User: How can a nanobody grip a site made almost entirely of loops, where prolines, glycines and alanines lie among a few aromatic and charged side chains? The target is a bacterial protein containing an intradiol ring-cleavage dioxygenase domain.

Target sequence: MLRIATIIGALAVSFGASAQPSCGAPTPRDAEGPFYKAGAPLRASLAEAGTKAERLVLTGRVLARDCEPLPNALLDFWQADERGEYDNAGFRYRGQLRADAEGRYRVETVMPGLYPGRPRHIHVKVQGAAGGRVLTTQIYFGDSAAPARLVAKTGRGKGALQAAFDFVLQ

Starting nanobody: QVQLQESGGGLVQPGGSLRLSCAASGSISSILFMGWYRQVPGKERELVATIDSLGKTIFADSARGRFTISRGNAKNTVYLQMNNLKPEDTAVYYCWSDYRSLGAKETWGQGTQVTVSS

Computed backbone of the complex, before any changes:
Amino acid sequence: MLRIATIIGALAVSFGASAQPSCGAPTPRDAEGPFYKAGAPLRASLAEAGTKAERLVLTGRVLARDCEPLPNALLDFWQADERGEYDNAGFRYRGQLRADAEGRYRVETVMPGLYPGRPRHIHVKVQGAAGGRVLTTQIYFGDSAAPARLVAKTGRGKGALQAAFDFVLQ
Amino acid sequence: QVQLQESGGGLVQPGGSLRLSCAASGSISSILFMGWYRQVPGKERELVATIDSLGKTIFADSARGRFTISRGNAKNTVYLQMNNLKPEDTAVYYCWSDYRSLGAKETWGQGTQVTVSS
């Protein structure tokens, strides 16, 4: 009388071990606010020449949900100056730029000052393809009441604050 | 959570005036801005005027000098006084608010039609 119990080893599929969320869920929208101006100049440096304000270098990638980089994605940034004031007459602290072939972007600016009632933030519109959907959102720096997924990773280096933020588009 | 209720749209002759009203309810102490956008069919919404919690105002160039924005005594109502109206001002006017909530949130009214026609 021989009973062979074949234990079929269940595949323990660990779905978390090999997938580091570098591109996770789409970047959340956030409010545009009243200070957006279309037609900002193409440039990657938003700060005034000779400013004594604390410099900030913001970097990251523009990605699709599948982690594919989105080359030539259009990024349109606007922010308050170091005193928390927006330039509504001109384009100071406003600029557009294109992500590179690997979906990378780099912005030289200043840490924005506090606009009354708000944590520090930078506004952005991101479009992955011409005529496609536009993401409108804000990047925060962790100083209070901000959506965790909109907080940049920050550090210091090379005489400036460094901030890293990746966009994941629909 | 801020909700907006508009009133005051309608038909007016060129050179006439209208006053739009917008009442906010809900978390009104969290309001950062209230104001008005307008939209012509087939075009994007455009800013008309806003007022912040300290009374600071912003106007689109097309509205400057003809329109004024003010807050009611309770600060949960805003008014857009539109004078010397032109056919180009014909649009749906939306009350808009930006308010503090984990980051910033915005909300819109349902819109009110303004028609400037002889």

Expert: Such a surface offers small nonpolar patches and exposed backbone, so the problem is to fit closely without burying polar groups unpaired. Every structure and binding effect here is a model prediction, not an experimental finding.

Numbering is sequential along each chain, with no antibody scheme. Initially, binder F33 rests against target P34, F35 and Y115, binder W96 against target G33 and P34, and binder L32 against target G117 and R118.

User: What does E106M do in the binder's CDR3?

Expert: Computed binding goes down sharply. The glutamate only grazes target A31 and E32, yet with methionine the nanobody has no reliably predicted placement. Such light contacts do not explain so large a loss.

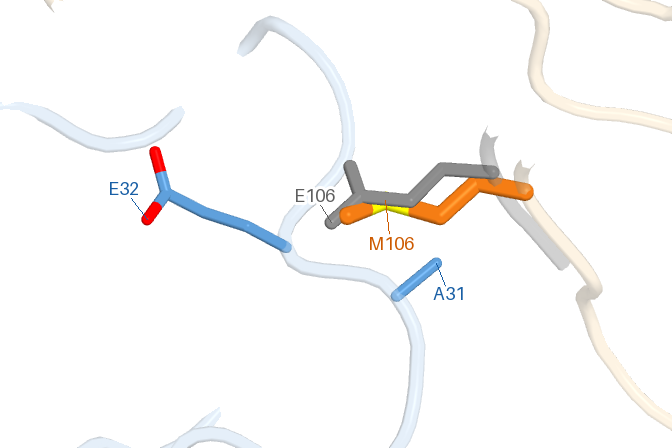
E106M beside target A31 and E32, with the old side chain gray, the new one orange and target residues blue. These views use one predicted model apiece and draw its polar contacts as dashes; the text follows the consensus of the predictions, so the two can differ.

User: And M34I, in CDR1?

Expert: It lowers computed binding. Binder M34 makes no consistent contact with the target, and the mutant's position is uncertain. This side chain usually points into a nanobody's core, so isoleucine may disturb the loop's support.

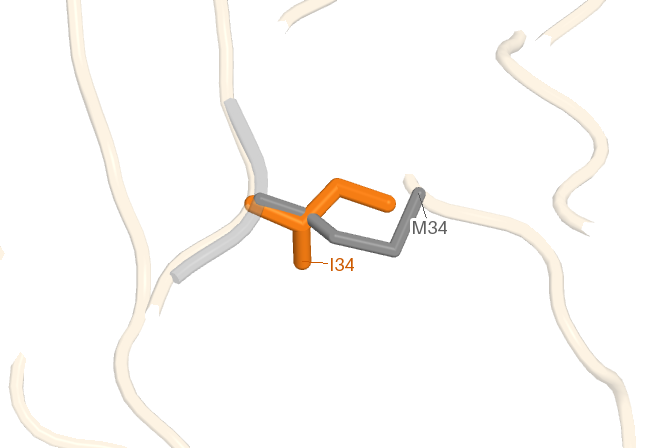
M34I, with no target residue near enough to draw.

User: What about S101G in CDR3?

Expert: Computed binding falls steeply. The serine has no lasting target contact, and the mutant cannot be docked with confidence. Glycine permits more backbone conformations, so it may loosen the loop.

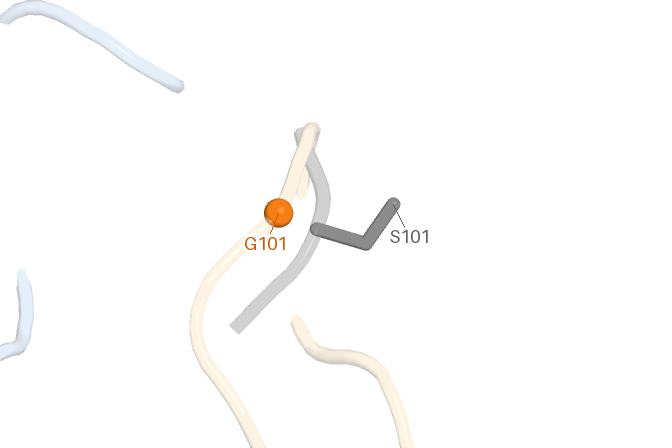
S101G, with no target residue close enough to show.

User: Next door, how does L102V fare?

Expert: Computed binding goes down, leaving the starting design as the incumbent. The leucine lies against target A145, A146 and P147. The shorter valine yields no dependable complex, so its contacts cannot be compared.

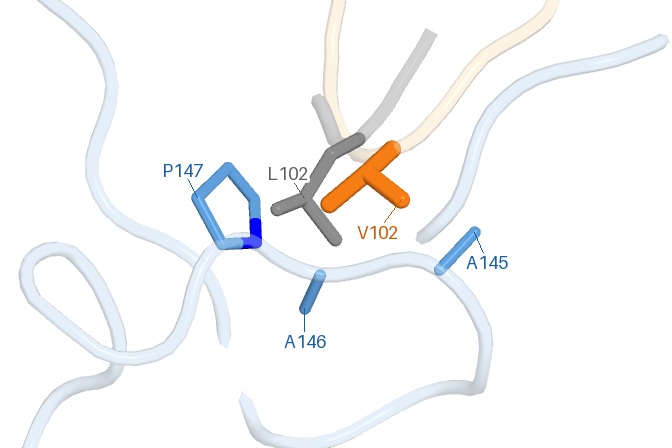
L102V with target A145, A146 and P147.

User: What happens with I58L in CDR2?

Expert: Computed binding goes up substantially, and this mutant becomes the incumbent. Isoleucine touches target F35, while leucine reaches both F35 and N88. Moving the branch away from the backbone may let a similarly hydrophobic side chain settle better beside the ring.

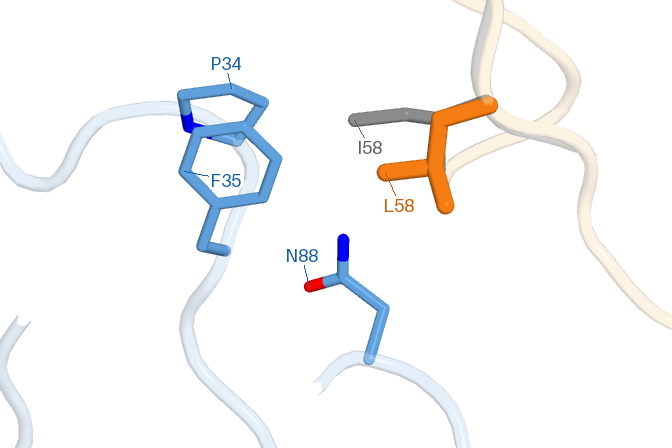
I58L with target P34, F35 and N88.

User: What does L102V do on that background?

Expert: It brings a large drop in computed binding. Where leucine covers target A145, A146 and P147, valine merely brushes A145. Its short, branched shape may sit poorly along this loop.

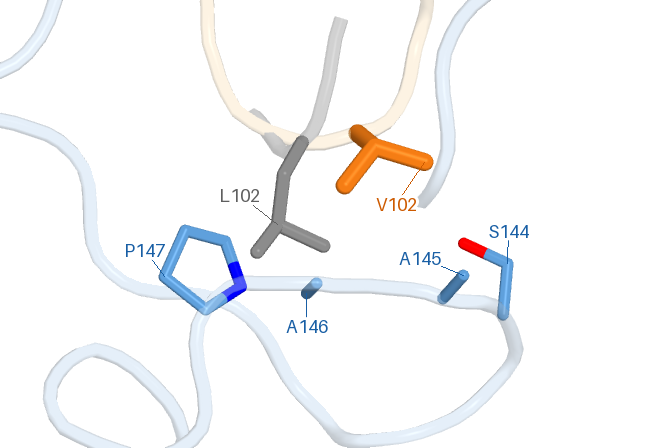
L102V with target S144, A145, A146 and P147.

User: And D98L, in CDR3?

Expert: Computed binding rises strongly, so D98L joins I58L in the incumbent. Aspartate skims target A31, G33 and P34, and leucine skims just the first two, while binder E106 now settles against target A31. Perhaps the short aspartate is poorly accommodated here, though the direct contacts explain little.

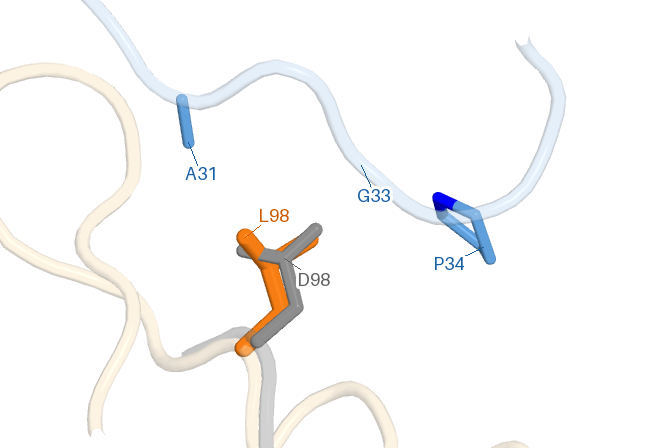
D98L with target A31, G33 and P34.

User: How about G103V in the same loop?

Expert: That sends computed binding far down. Glycine lies lightly against target D30, R118, Y140, A146 and P147. Valine presses on D30 and P147, but the backbone of binder A104 loses its hydrogen bond to target D30. Binder L102 also loses target A146, and framework L47 loses target P34. The added side chain seems to displace its neighbors.

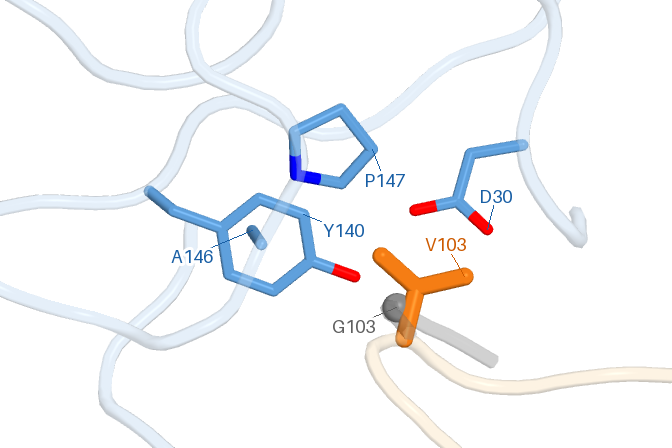
G103V with target D30, Y140, A146 and P147.

User: What comes of L54I in CDR2?

Expert: Computed binding is essentially unchanged, and the incumbent keeps leucine. Both isomers rest on target P116, whose nonpolar ring apparently accepts either shape.

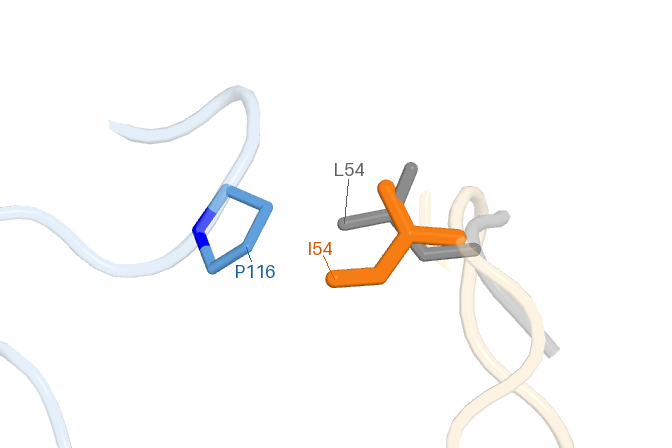
L54I with target P116.

User: And L58F?

Expert: Computed binding holds about level, so L58 stays. In the incumbent, leucine meets target P34, F35 and N88, whereas phenylalanine meets only F35. This suggests that the fit against F35 matters more than reaching N88. Unlike the original isoleucine, neither residue branches at its first side-chain carbon.

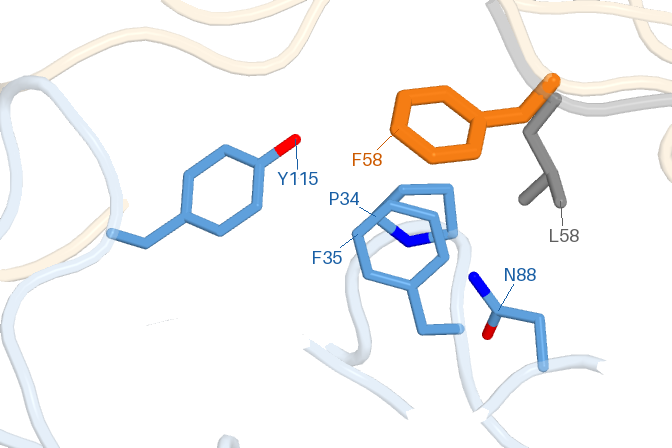
L58F with target P34, F35, N88 and Y115.

User: What does D52Q do, also in CDR2?

Expert: Computed binding declines. Both residues hydrogen-bond to target Y115, but with glutamine, binder L47 comes off target P34 and binder L54 off target P116. Keeping that bond with a longer, neutral side chain may shift the surrounding surface.

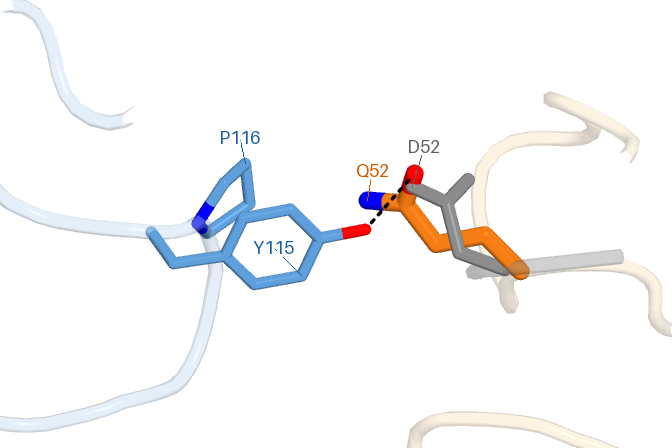
D52Q with target Y115 and P116.

User: Back in CDR3, what about E106D?

Expert: There is no appreciable shift in computed binding, and E106 remains. Glutamate leans on target A31, which the shorter aspartate hardly reaches. Given the methionine result, acidic character may matter more than this contact, although that mutant has a different background.

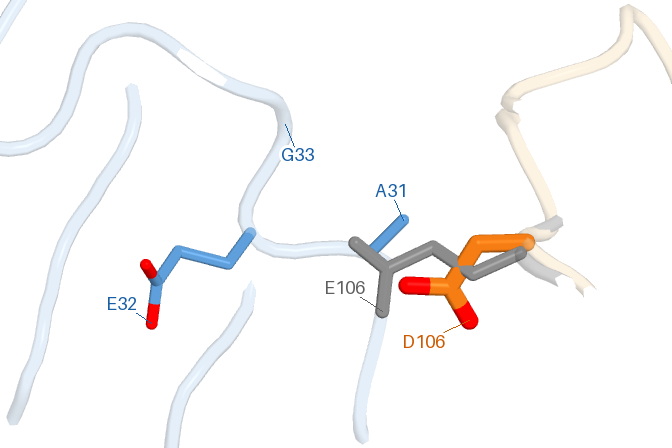
E106D with target A31, E32 and G33.

User: How does L98E compare?

Expert: It leaves computed binding about where it is, and the incumbent retains L98. Leucine only grazes target A31 and G33. Glutamate sits against A31, hydrogen-bonds to the G33 backbone and forms a salt bridge with target R118. Binder A104 gains a backbone-to-backbone hydrogen bond with target A31, while binder E106 loses its contact there.

The cost of stripping water from a carboxylate may offset the new bonds. Since glutamate is tolerated, removing charge cannot by itself explain the gain from D98L.

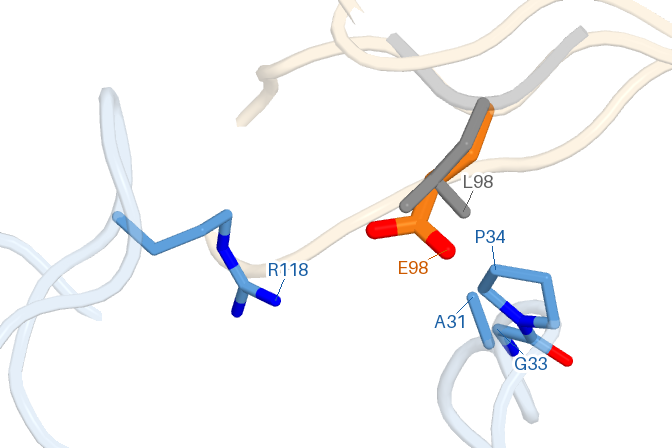
L98E with target A31, G33, P34 and R118.

User: What about L54F in CDR2?

Expert: Computed binding goes down. Phenylalanine contacts target P116 just as leucine does, so the contacts leave this unexplained. The ring may be too bulky for a spot that accepts leucine and isoleucine.

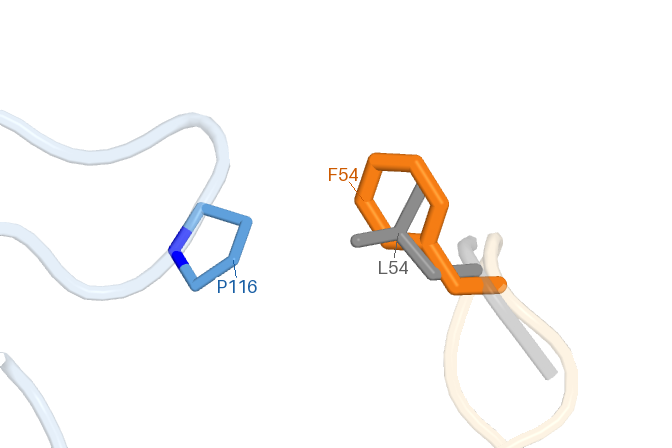
L54F with target P116.

User: And L102I in CDR3?

Expert: Computed binding scarcely moves, and the change is not kept. Isoleucine holds on to target P147 but gives up leucine's packing against A145 and A146, so covering those alanines appears dispensable.

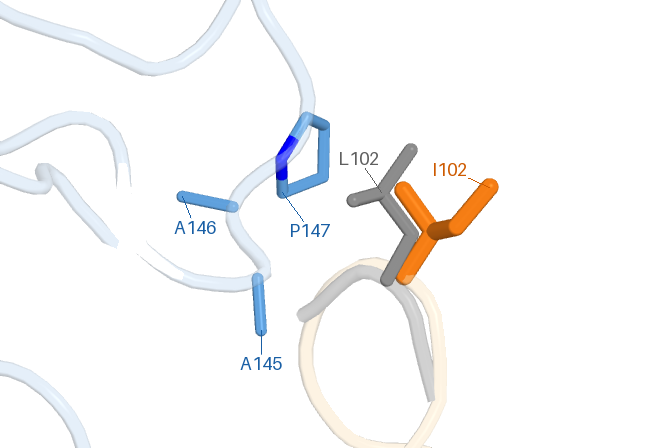
L102I with target A145, A146 and P147.

User: What happens with G103Y?

Expert: This mutant has lower computed binding. Tyrosine replaces glycine's light touches with packing against target P28, D30, P147 and L150, while binder L102 loses target A145, A146 and P147. As with valine, added bulk seems to unseat the loop, though tyrosine's wider reach may partly compensate.

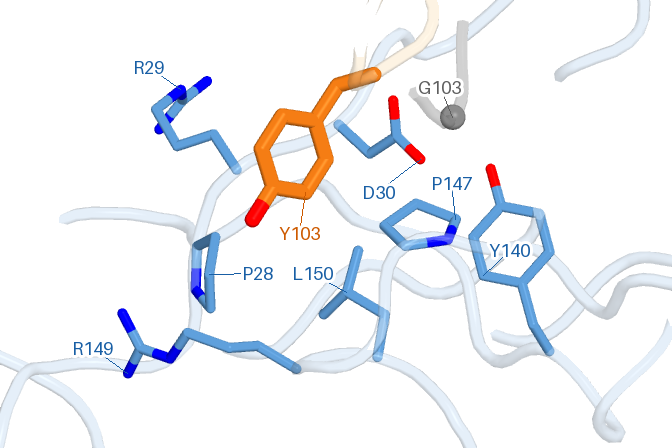
G103Y with nearby target residues, including P28, D30, P147 and L150.

User: How does L102G turn out?

Expert: Computed binding stays roughly the same, and leucine is retained. Glycine only skims target A145, A146 and P147, which leucine covers, but binder A104 gains a backbone hydrogen bond with target A31. Flexibility may let the loop trade packing for that bond. Valine perhaps offers neither this freedom nor the reach of leucine and isoleucine.

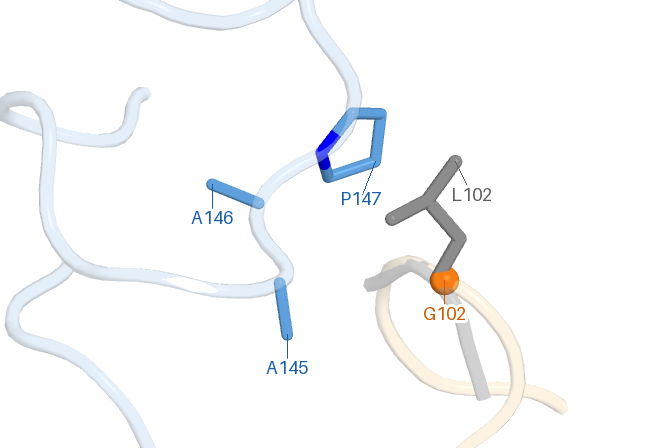
L102G with target A145, A146 and P147.

User: And T50Q, in CDR2?

Expert: Computed binding drops a long way. In the incumbent, threonine just brushes target P34. Glutamine presses against it, but binder L47 and L58 both lose that proline, and binder W96 loses target G33. The longer polar side chain probably crowds a patch that several residues share.

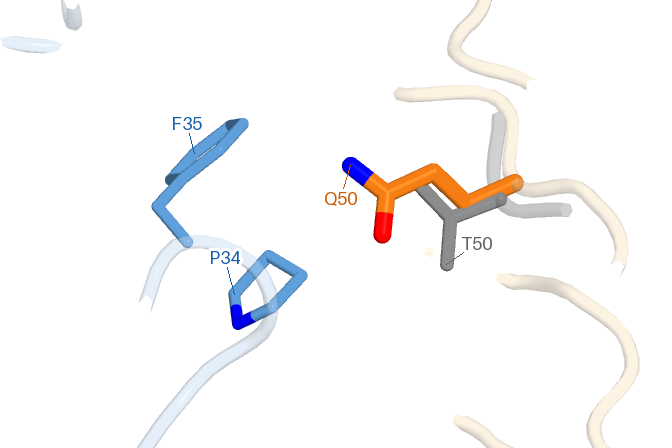
T50Q with target P34 and F35.

User: Which design comes out best overall?

Expert: The incumbent carrying I58L and D98L does, with computed binding far above the start and a confidently predicted interface.

Final nanobody: QVQLQESGGGLVQPGGSLRLSCAASGSISSILFMGWYRQVPGKERELVATIDSLGKTLFADSARGRFTISRGNAKNTVYLQMNNLKPEDTAVYYCWSLYRSLGAKETWGQGTQVTVSS

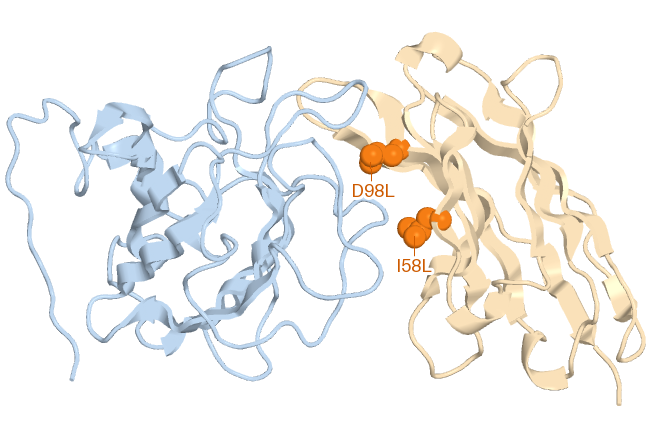
The whole final complex, with the target pale blue, the binder pale orange and the changed side chains L58 and L98 as orange spheres.

User: So what does this target want from a binder?

Expert: The predictions favor nonpolar cover over target G33, P34 and F35, supplied by binder F33, L47, L58 and W96. Binder L32 and L54 cover target P116 through R118, and binder L102 covers target A145 through P147. Hydrogen bonds link binder D52 to target Y115 and the binder A104 backbone to target D30. The roles of binder L32, F33, L47, W96 and A104 rest on modelled contacts alone, since no mutant changes them.

On the binder, computed binding favors leucine or phenylalanine at 58, leucine or glutamate at 98, leucine or isoleucine at 54, and an acidic residue at 106. Position 102 accepts leucine, isoleucine or glycine, but valine is disfavored. The predictions also favor keeping M34 and S101, despite their lack of steady contact, and avoiding larger side chains at T50, D52 and G103, where added bulk costs neighboring residues their hold on the target.